# Fitting a minibinder to a sigma factor

The surface we want to cover is mostly helical, a stretch of hydrophobic side chains bordered by arginines and glutamates, with a tryptophan on a loop at one side. It belongs to a sigma-70 family RNA polymerase sigma factor from Pseudomonadota. Every structure and binding effect here is computed, and would need confirming by experiment.

Here is the target: MTTPSQRFELLVLPHLDAAHNLARWLLRDAPAAEDAVQEAALRALRYLASLREGEDARPWFLAIVRNACFSALARQQGRAELTGLDDSDWDALPGSTPEPPQLLSRRRERDAVDRAIAALSPALREVIVLRELEELDYRSIAQVAGVPVGTVMSRLSRARARLKELLTFAGWP

And here is our 63-residue starting binder: LEMLIKLLKEAKELHESGGTKEEFKKVFEEMLEIFNGNKKMVRMLARLFLGDEVKEIFNEIMN

A model of the two together, with the target as the first chain:
Amino acid sequence: MTTPSQRFELLVLPHLDAAHNLARWLLRDAPAAEDAVQEAALRALRYLASLREGEDARPWFLAIVRNACFSALARQQGRAELTGLDDSDWDALPGSTPEPPQLLSRRRERDAVDRAIAALSPALREVIVLRELEELDYRSIAQVAGVPVGTVMSRLSRARARLKELLTFAGWP
Amino acid sequence: LEMLIKLLKEAKELHESGGTKEEFKKVFEEMLEIFNGNKKMVRMLARLFLGDEVKEIFNEIMN
Repeated sequence: MTTPSQRFELLVLPHLDAAHNLARWLLRDAPAAEDAVQEAALRALRYLASLREGEDARPWFLAIVRNACFSALARQQGRAELTGLDDSDWDALPGSTPEPPQLLSRRRERDAVDRAIAALSPALREVIVLRELEELDYRSIAQVAGVPVGTVMSRLSRARARLKELLTFAGWP
Repeated sequence: LEMLIKLLKEAKELHESGGTKEEFKKVFEEMLEIFNGNKKMVRMLARLFLGDEVKEIFNEIMN
């Protein structure tokens, strides 16, 4: 007999890496991302019975994760409005320990790509992460984001155009 | 982004001239070195800058 805990292990645990990846990209705060995934995992366990036989657990679980992430983003936005802070000034990287020149150059290139993805709005960022990094199909992304497929397609088009612009403008010769 | 741009331009030239799988593999391996073996990132960049055909070449060679 399969217990709810065993069913969770079979259906949900294989998607934790994708969940952490999505949450880290959306929240840009490793502790907050971990909290959101833990909250989503507890909710997934609680609602596991609502997952229909044959339904793909991956977009189902990622929808729960995405909702936890957007709730966390809303709390961050509320704090910013109360304090007058916003995320526009967040991207400063301190100069820290010196690295060998080759490793430093590679790190700077990785950081530039990471910053470009982070510069997308959360709505654009989620679709690019889900499509390009986690390889979900359009219908699955629509399920995760709670929007029509046409909206997914238009958001992907805008996200790709913006990434190309950011990467070619910010240091692309 | 100097190293990444150089590699993307090399891959573009290979695609336009009909480069061999071995030539593409060298370029993709150098891109992977930049991204610590992160195949998902390199695949995304290939698609973004070079199109679906180059992305499929990446999948064929590196998967």

The binder's first helix points its opening backbone at target E109 and rests against target W172. Its second meets target R106, R110 and V113, while its third reaches from the target's acidic E132, E134 and E135 across to L163 and L167. Residues numbered above 63 always belong to the target. Each round changes the best binder so far, which we call the parent.

## Round 1: K9R, F35Y and M41I

For the K9R, F35Y and M41I variant, the predicted interface is weaker. R9 newly reaches target W172 and the backbone of G171, while Y35 keeps the phenylalanine's partners. I41 stays on target W25 but trades I117 for V113 and L133. Binder I5 loses W172, so the new contacts may come at the expense of old ones.

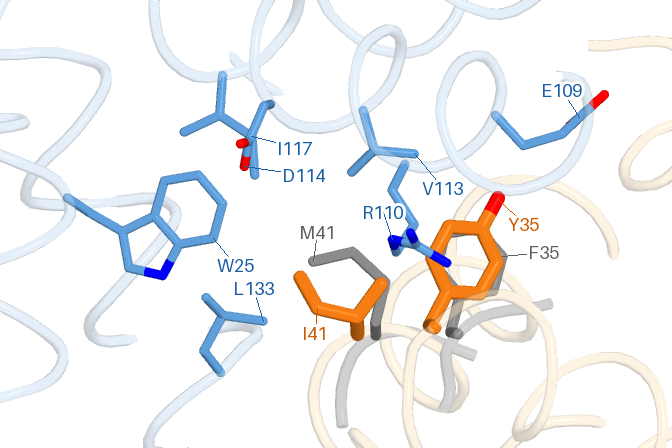
M41I and F35Y, with old side chains in gray, new ones in orange, and target residues including W25, R110 and V113 in blue. Throughout, dashed lines are the polar contacts of just the one model drawn; a bond that most other predictions lack is treated as absent in the text.

## Round 2: E2Q and F49M

In silico, E2Q with F49M should leave affinity about the same. Position 2 bonds to target E109 through its backbone, which glutamine also supplies. In helix 3, M49 loses target L167 but keeps K164 and W172, perhaps because methionine is still long and hydrophobic. We keep the parent.

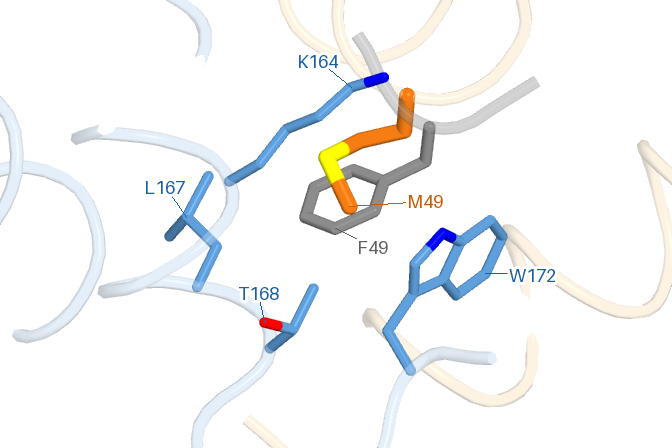
F49M beside target K164, L167 and W172.

## Round 3: M3K and L4R

When M3K and L4R are modeled, the complex is greatly destabilized. In the parent, both backbones bond to target E109, and M3 lies against R106. Positive charges near that arginine could be repelled, but the variant cannot be placed reliably enough to tell.

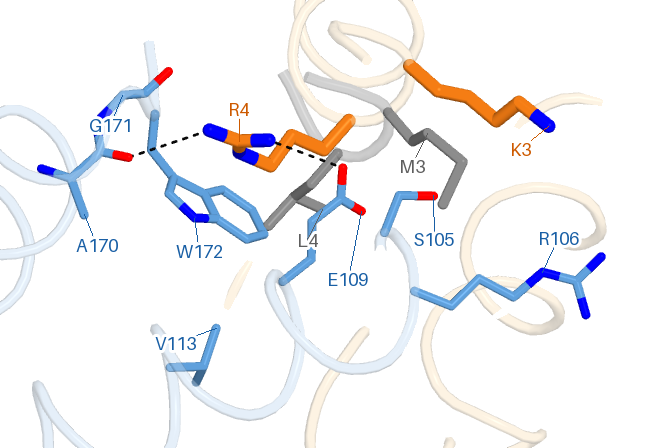
M3K and L4R near target R106, E109 and V113.

## Round 4: I5Y and I34H

Predicted affinity after I5Y and I34H stands below the parent's. Y5 leaves target W172 for F169 and the backbone of L167. In helix 2, H34 picks up target R106 and E109, just as binder M3 stops packing against them. The two binder side chains may be competing for space.

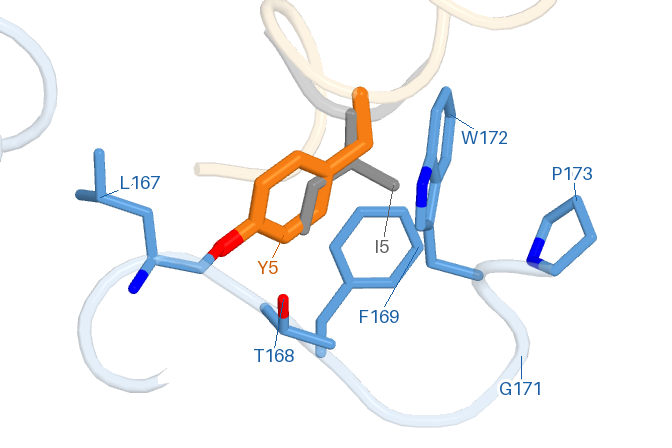
I5Y among target L167, F169 and W172.

## Round 5: K40D and F49V

The binder bearing K40D and F49V is predicted to stick far worse than the parent. No trustworthy arrangement emerges, so we reason from the old contacts. Aspartate reverses the charge that pairs with target E134, and valine probably cannot span K164, L167 and W172 as phenylalanine does.

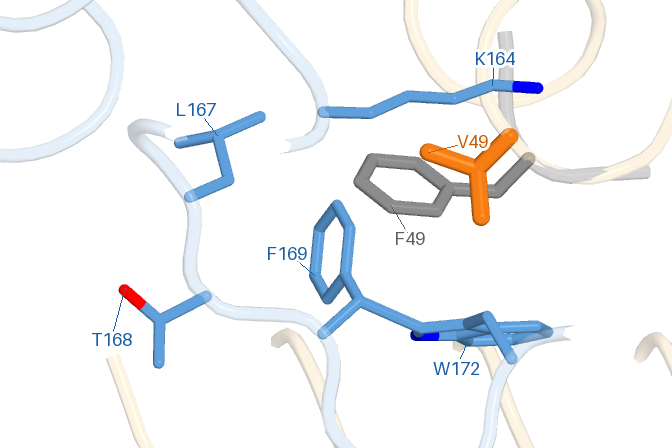
F49V with target K164, L167 and W172.

## Round 6: E2K and L8Y

For the E2K and L8Y variant, computed binding is worse. K2 preserves the backbone bond to target E109, and Y8 keeps W172 while adding P173. Binder L4 and L45 gain packing too, so the contacts don't explain this loss.

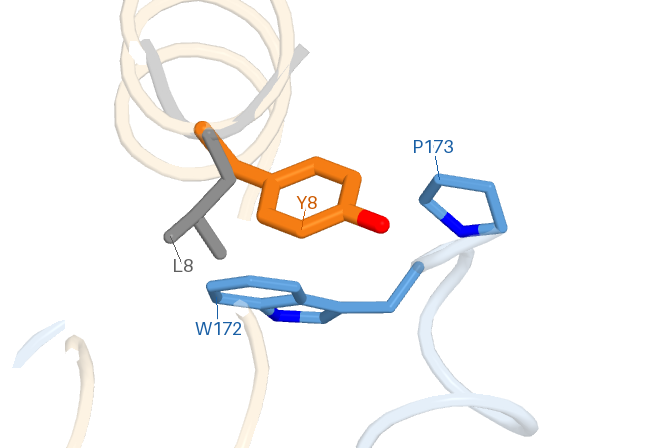
L8Y beside target W172 and P173.

## Round 7: R43F and L48F

In silico, R43F with L48F should lower affinity sharply. The binder's placement becomes uncertain. Phenylalanine cannot replace R43's salt bridge to target E135, and a ring may fit poorly where L48 nestles among R160, L163 and K164.

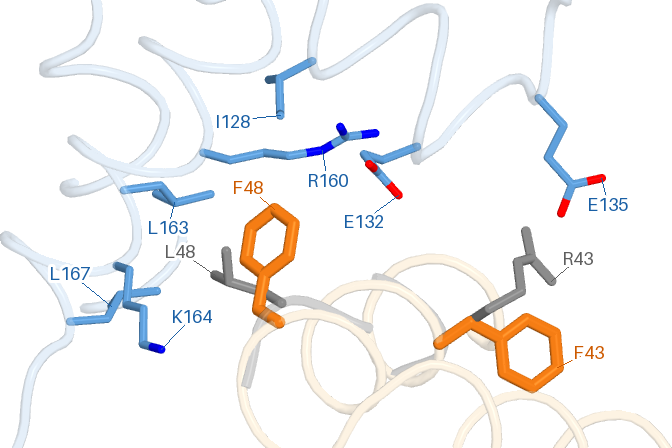
R43F and L48F with target E135, R160, L163 and K164.

## Round 8: I5L, F35Y and D52E

When I5L, F35Y and D52E are modeled, the complex is destabilized. L5 still touches target W172, Y35 still touches R110 and V113, and position 52, in helix 4, has no lasting contact either way. The contacts offer no clear cause, although tyrosine's hydroxyl could be costly to bury.

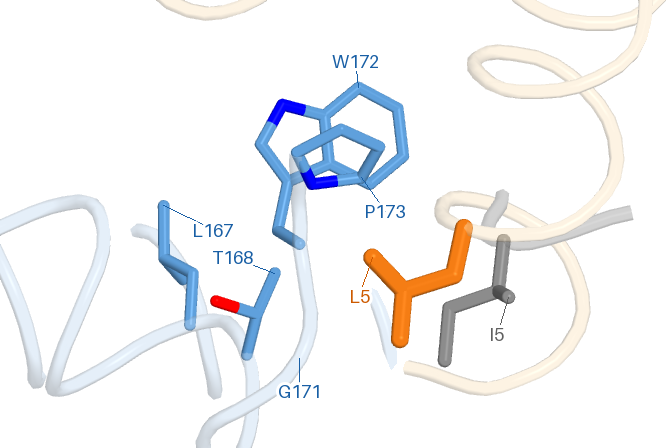
I5L near target T168 and W172.

## Round 9: L1R, R43I and R47K

Expected affinity after L1R, R43I and R47K stands far below the parent's. We have no dependable structure for this variant. R1 puts charge where leucine meets target A112, and I43 cannot pair with E135. K47 retains the charge that pairs with E132, but has less reach. Any of these could contribute.

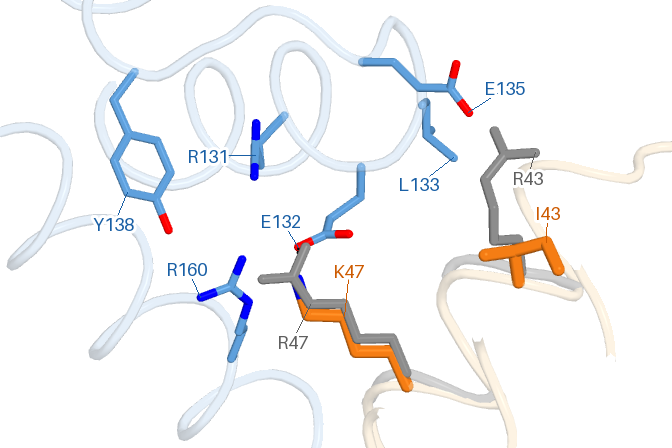
R47K and R43I near target E132 and E135.

## Round 10: L48F and F49Y

The binder bearing L48F and F49Y is modeled as holding on far less well than the parent. F48 keeps the leucine's neighbors, while Y49 retains target L167 and W172 but loses K164. New polar contacts elsewhere don't compensate. This patch may have little room for extra bulk, though we can't separate the two changes.

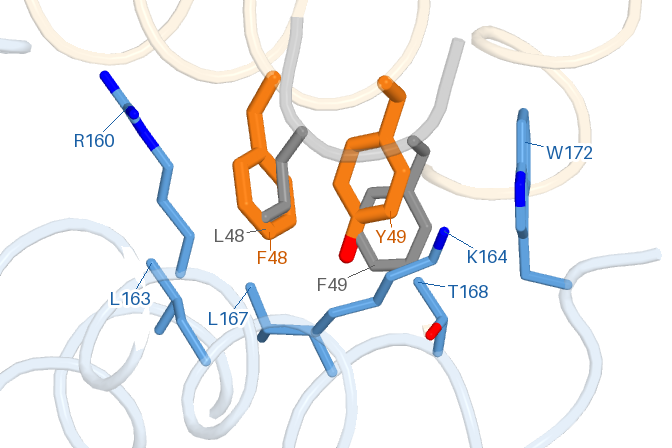
L48F and F49Y among target L163, K164, L167 and W172.

## Round 11: I34W and K40R

For the I34W and K40R variant, the predicted interface is much weaker. The model settles on no convincing complex. Tryptophan might crowd the place where I34's backbone bonds to target R110. Arginine keeps K40's charge, but may not reproduce its fit against target L133 and E134.

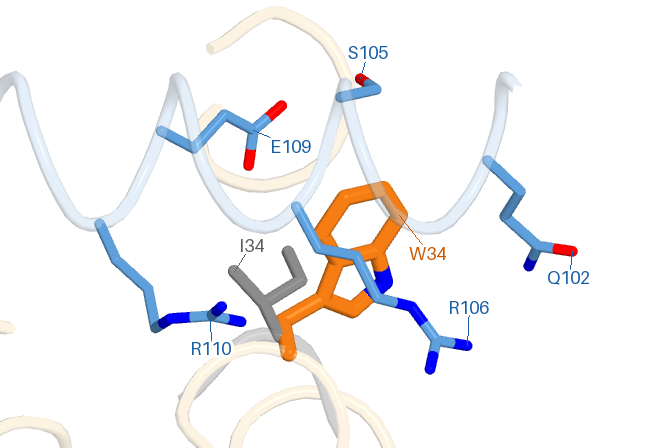
I34W beside target R106, E109 and R110.

## Round 12: I5T, L8V and R47Y

In silico, I5T, L8V and R47Y should make little difference to affinity. T5 shifts from target W172 to P173, while V8 stays on W172. Y47 gives up a salt bridge to target E132, but rests against E132 and R160 and removes a positive charge near R131 and R160. Those effects may cancel, and the parent stays.

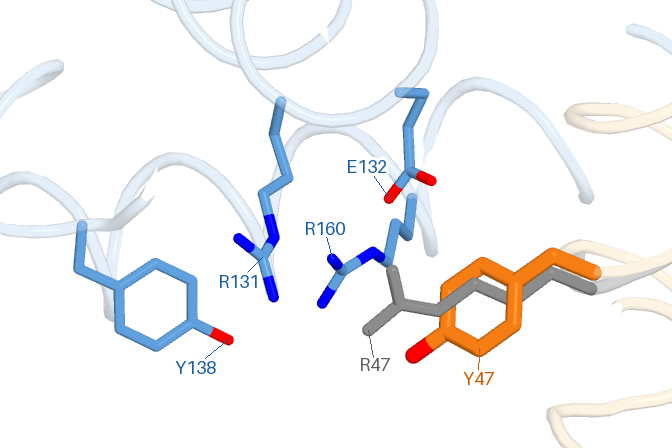
R47Y among target R131, E132 and R160.

## Round 13: E2N, R43Y and F49V

When E2N, R43Y and F49V are modeled, the complex is severely destabilized. N2 only grazes target E109, Y43 lets go of E135, and V49 retains just W172. Binder M3 loses packing and K40 loses its salt bridge, so the damage seems to spread beyond the changed positions.

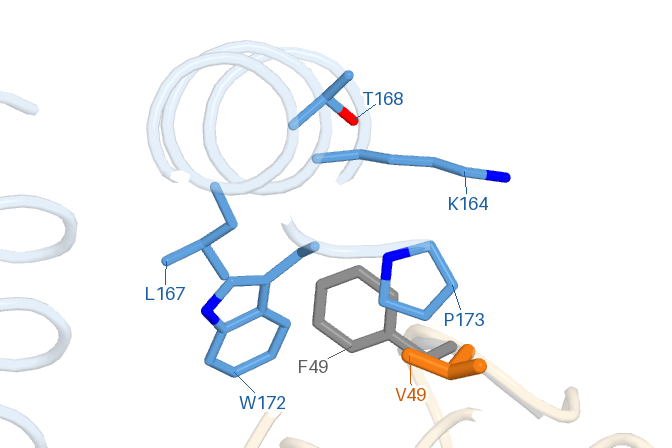
F49V near target K164, L167 and W172.

## Round 14: L4W and R47D

Computed affinity after L4W and R47D falls below the parent's. W4 lies against target E109, V113 and L167, but its backbone bond to E109 disappears, as does binder M3's packing. D47 pairs with target R160 while sitting close to E132. Reversing the charge apparently swaps one repulsion for another.

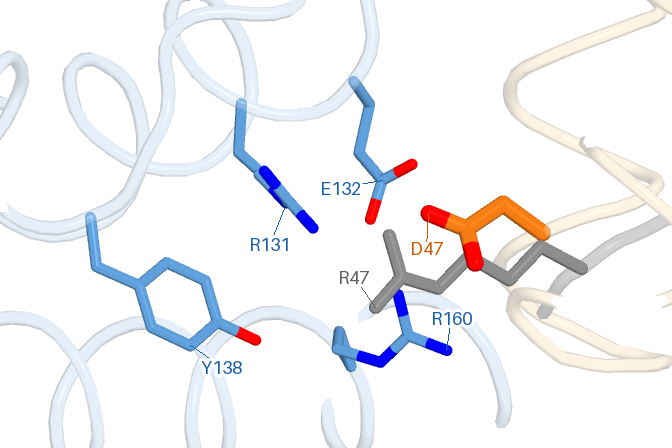
R47D with target R131, E132 and R160.

## Round 15: L1M, I5L and K9R

The binder bearing L1M, I5L and K9R is predicted to stick better than the parent. At the binder's tip, M1 keeps target E109 and A112 and extends to V113 and L167, a hydrophobic surface that plausibly suits its flexible chain. L5 adds target T168, and R9 lies against W172, as arginines often do with aromatic rings.

We have seen I5L and K9R in losing combinations, so it is tempting to credit methionine, but no variant isolates it. All three go forward in the new parent.

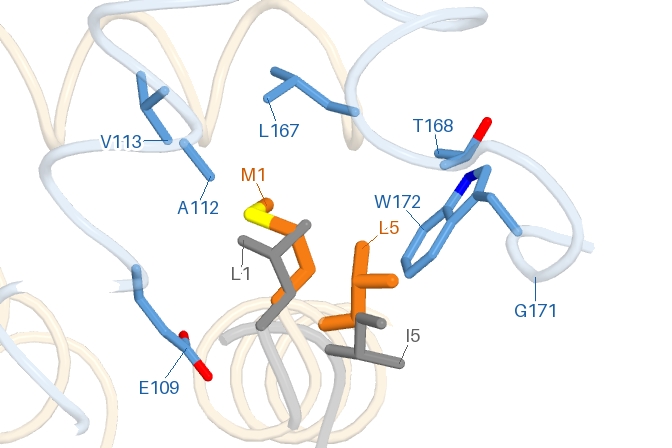
L1M and I5L with target A112, V113, L167, T168 and W172.

## Round 16: M1V, I34A and F35Y

For the M1V, I34A and F35Y variant, predicted binding is far worse than for the new parent. V1 touches target F169 but gives up A112, V113 and L167. A34 keeps its backbone bond to R110, and Y35 keeps its neighbors. Lost reach at position 1 is a plausible cause, though the other changes may share the cost.

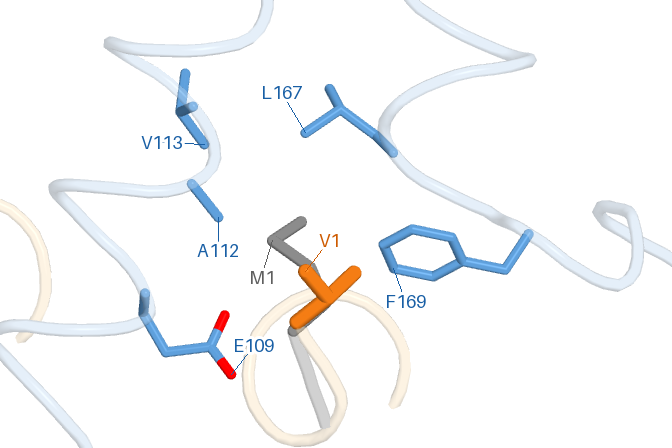
M1V near target A112, V113, L167 and F169.

## Round 17: L4T and R47H

In silico, L4T with R47H should raise affinity. T4 keeps the backbone bond to target E109 and adds a hydrogen bond through its hydroxyl. H47 replaces the salt bridge to target E132 with a hydrogen bond and, being mostly neutral, probably eases repulsion from R131 and R160. Binder I34 and L45 also gain packing. We keep both changes, without knowing their separate shares.

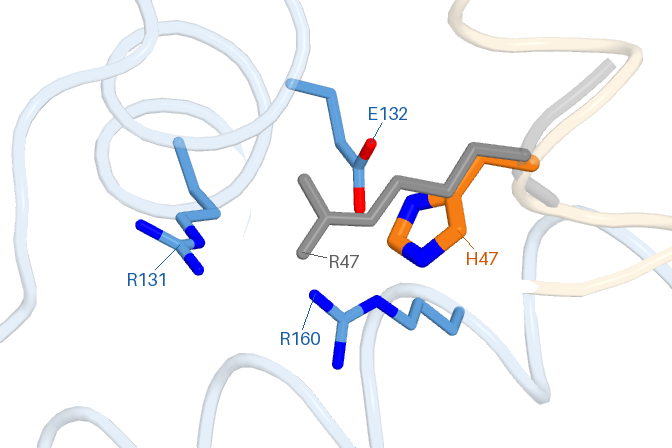
R47H among target R131, E132 and R160.

## The binder with L1M, L4T, I5L, K9R and R47H

These changes together give our best design, with a confidently modeled interface and far better predicted binding than the start.

Here is its sequence: MEMTLKLLREAKELHESGGTKEEFKKVFEEMLEIFNGNKKMVRMLAHLFLGDEVKEIFNEIMN

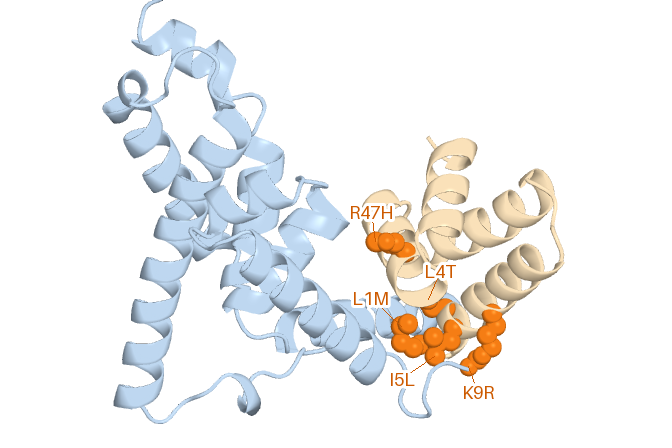
The whole final complex, with the target pale blue, the binder pale orange, and side chains that differ from the start as orange spheres.

So what does this target want? The changes come in groups, so our reading of each position is an inference. At the binder's tip, the predictions favor a long, flexible hydrophobic residue at 1, backbone bonds to target E109, methionine retained at 3, and a small hydrogen-bond donor at 4. Around target W172, they favor aliphatic side chains at 5 and 8, accompanied by arginine at 9.

In helix 2, they favor keeping I34 and F35 against the target's R106 to V113 stretch. In helix 3, they favor hydrophobic packing from M41, M44, L48 and F49, with methionine apparently tolerated at 49. K40 and R43 supply positive charges for target E134 and E135, while position 47, facing mixed charges, seems best served by a neutral hydrogen-bonding residue.

The predictions disfavor combinations that put positive charge at 1, 3 and 4, tyrosine at 35, phenylalanine at 48 or valine at 49, and those that strip the positive charge from 40 or 43.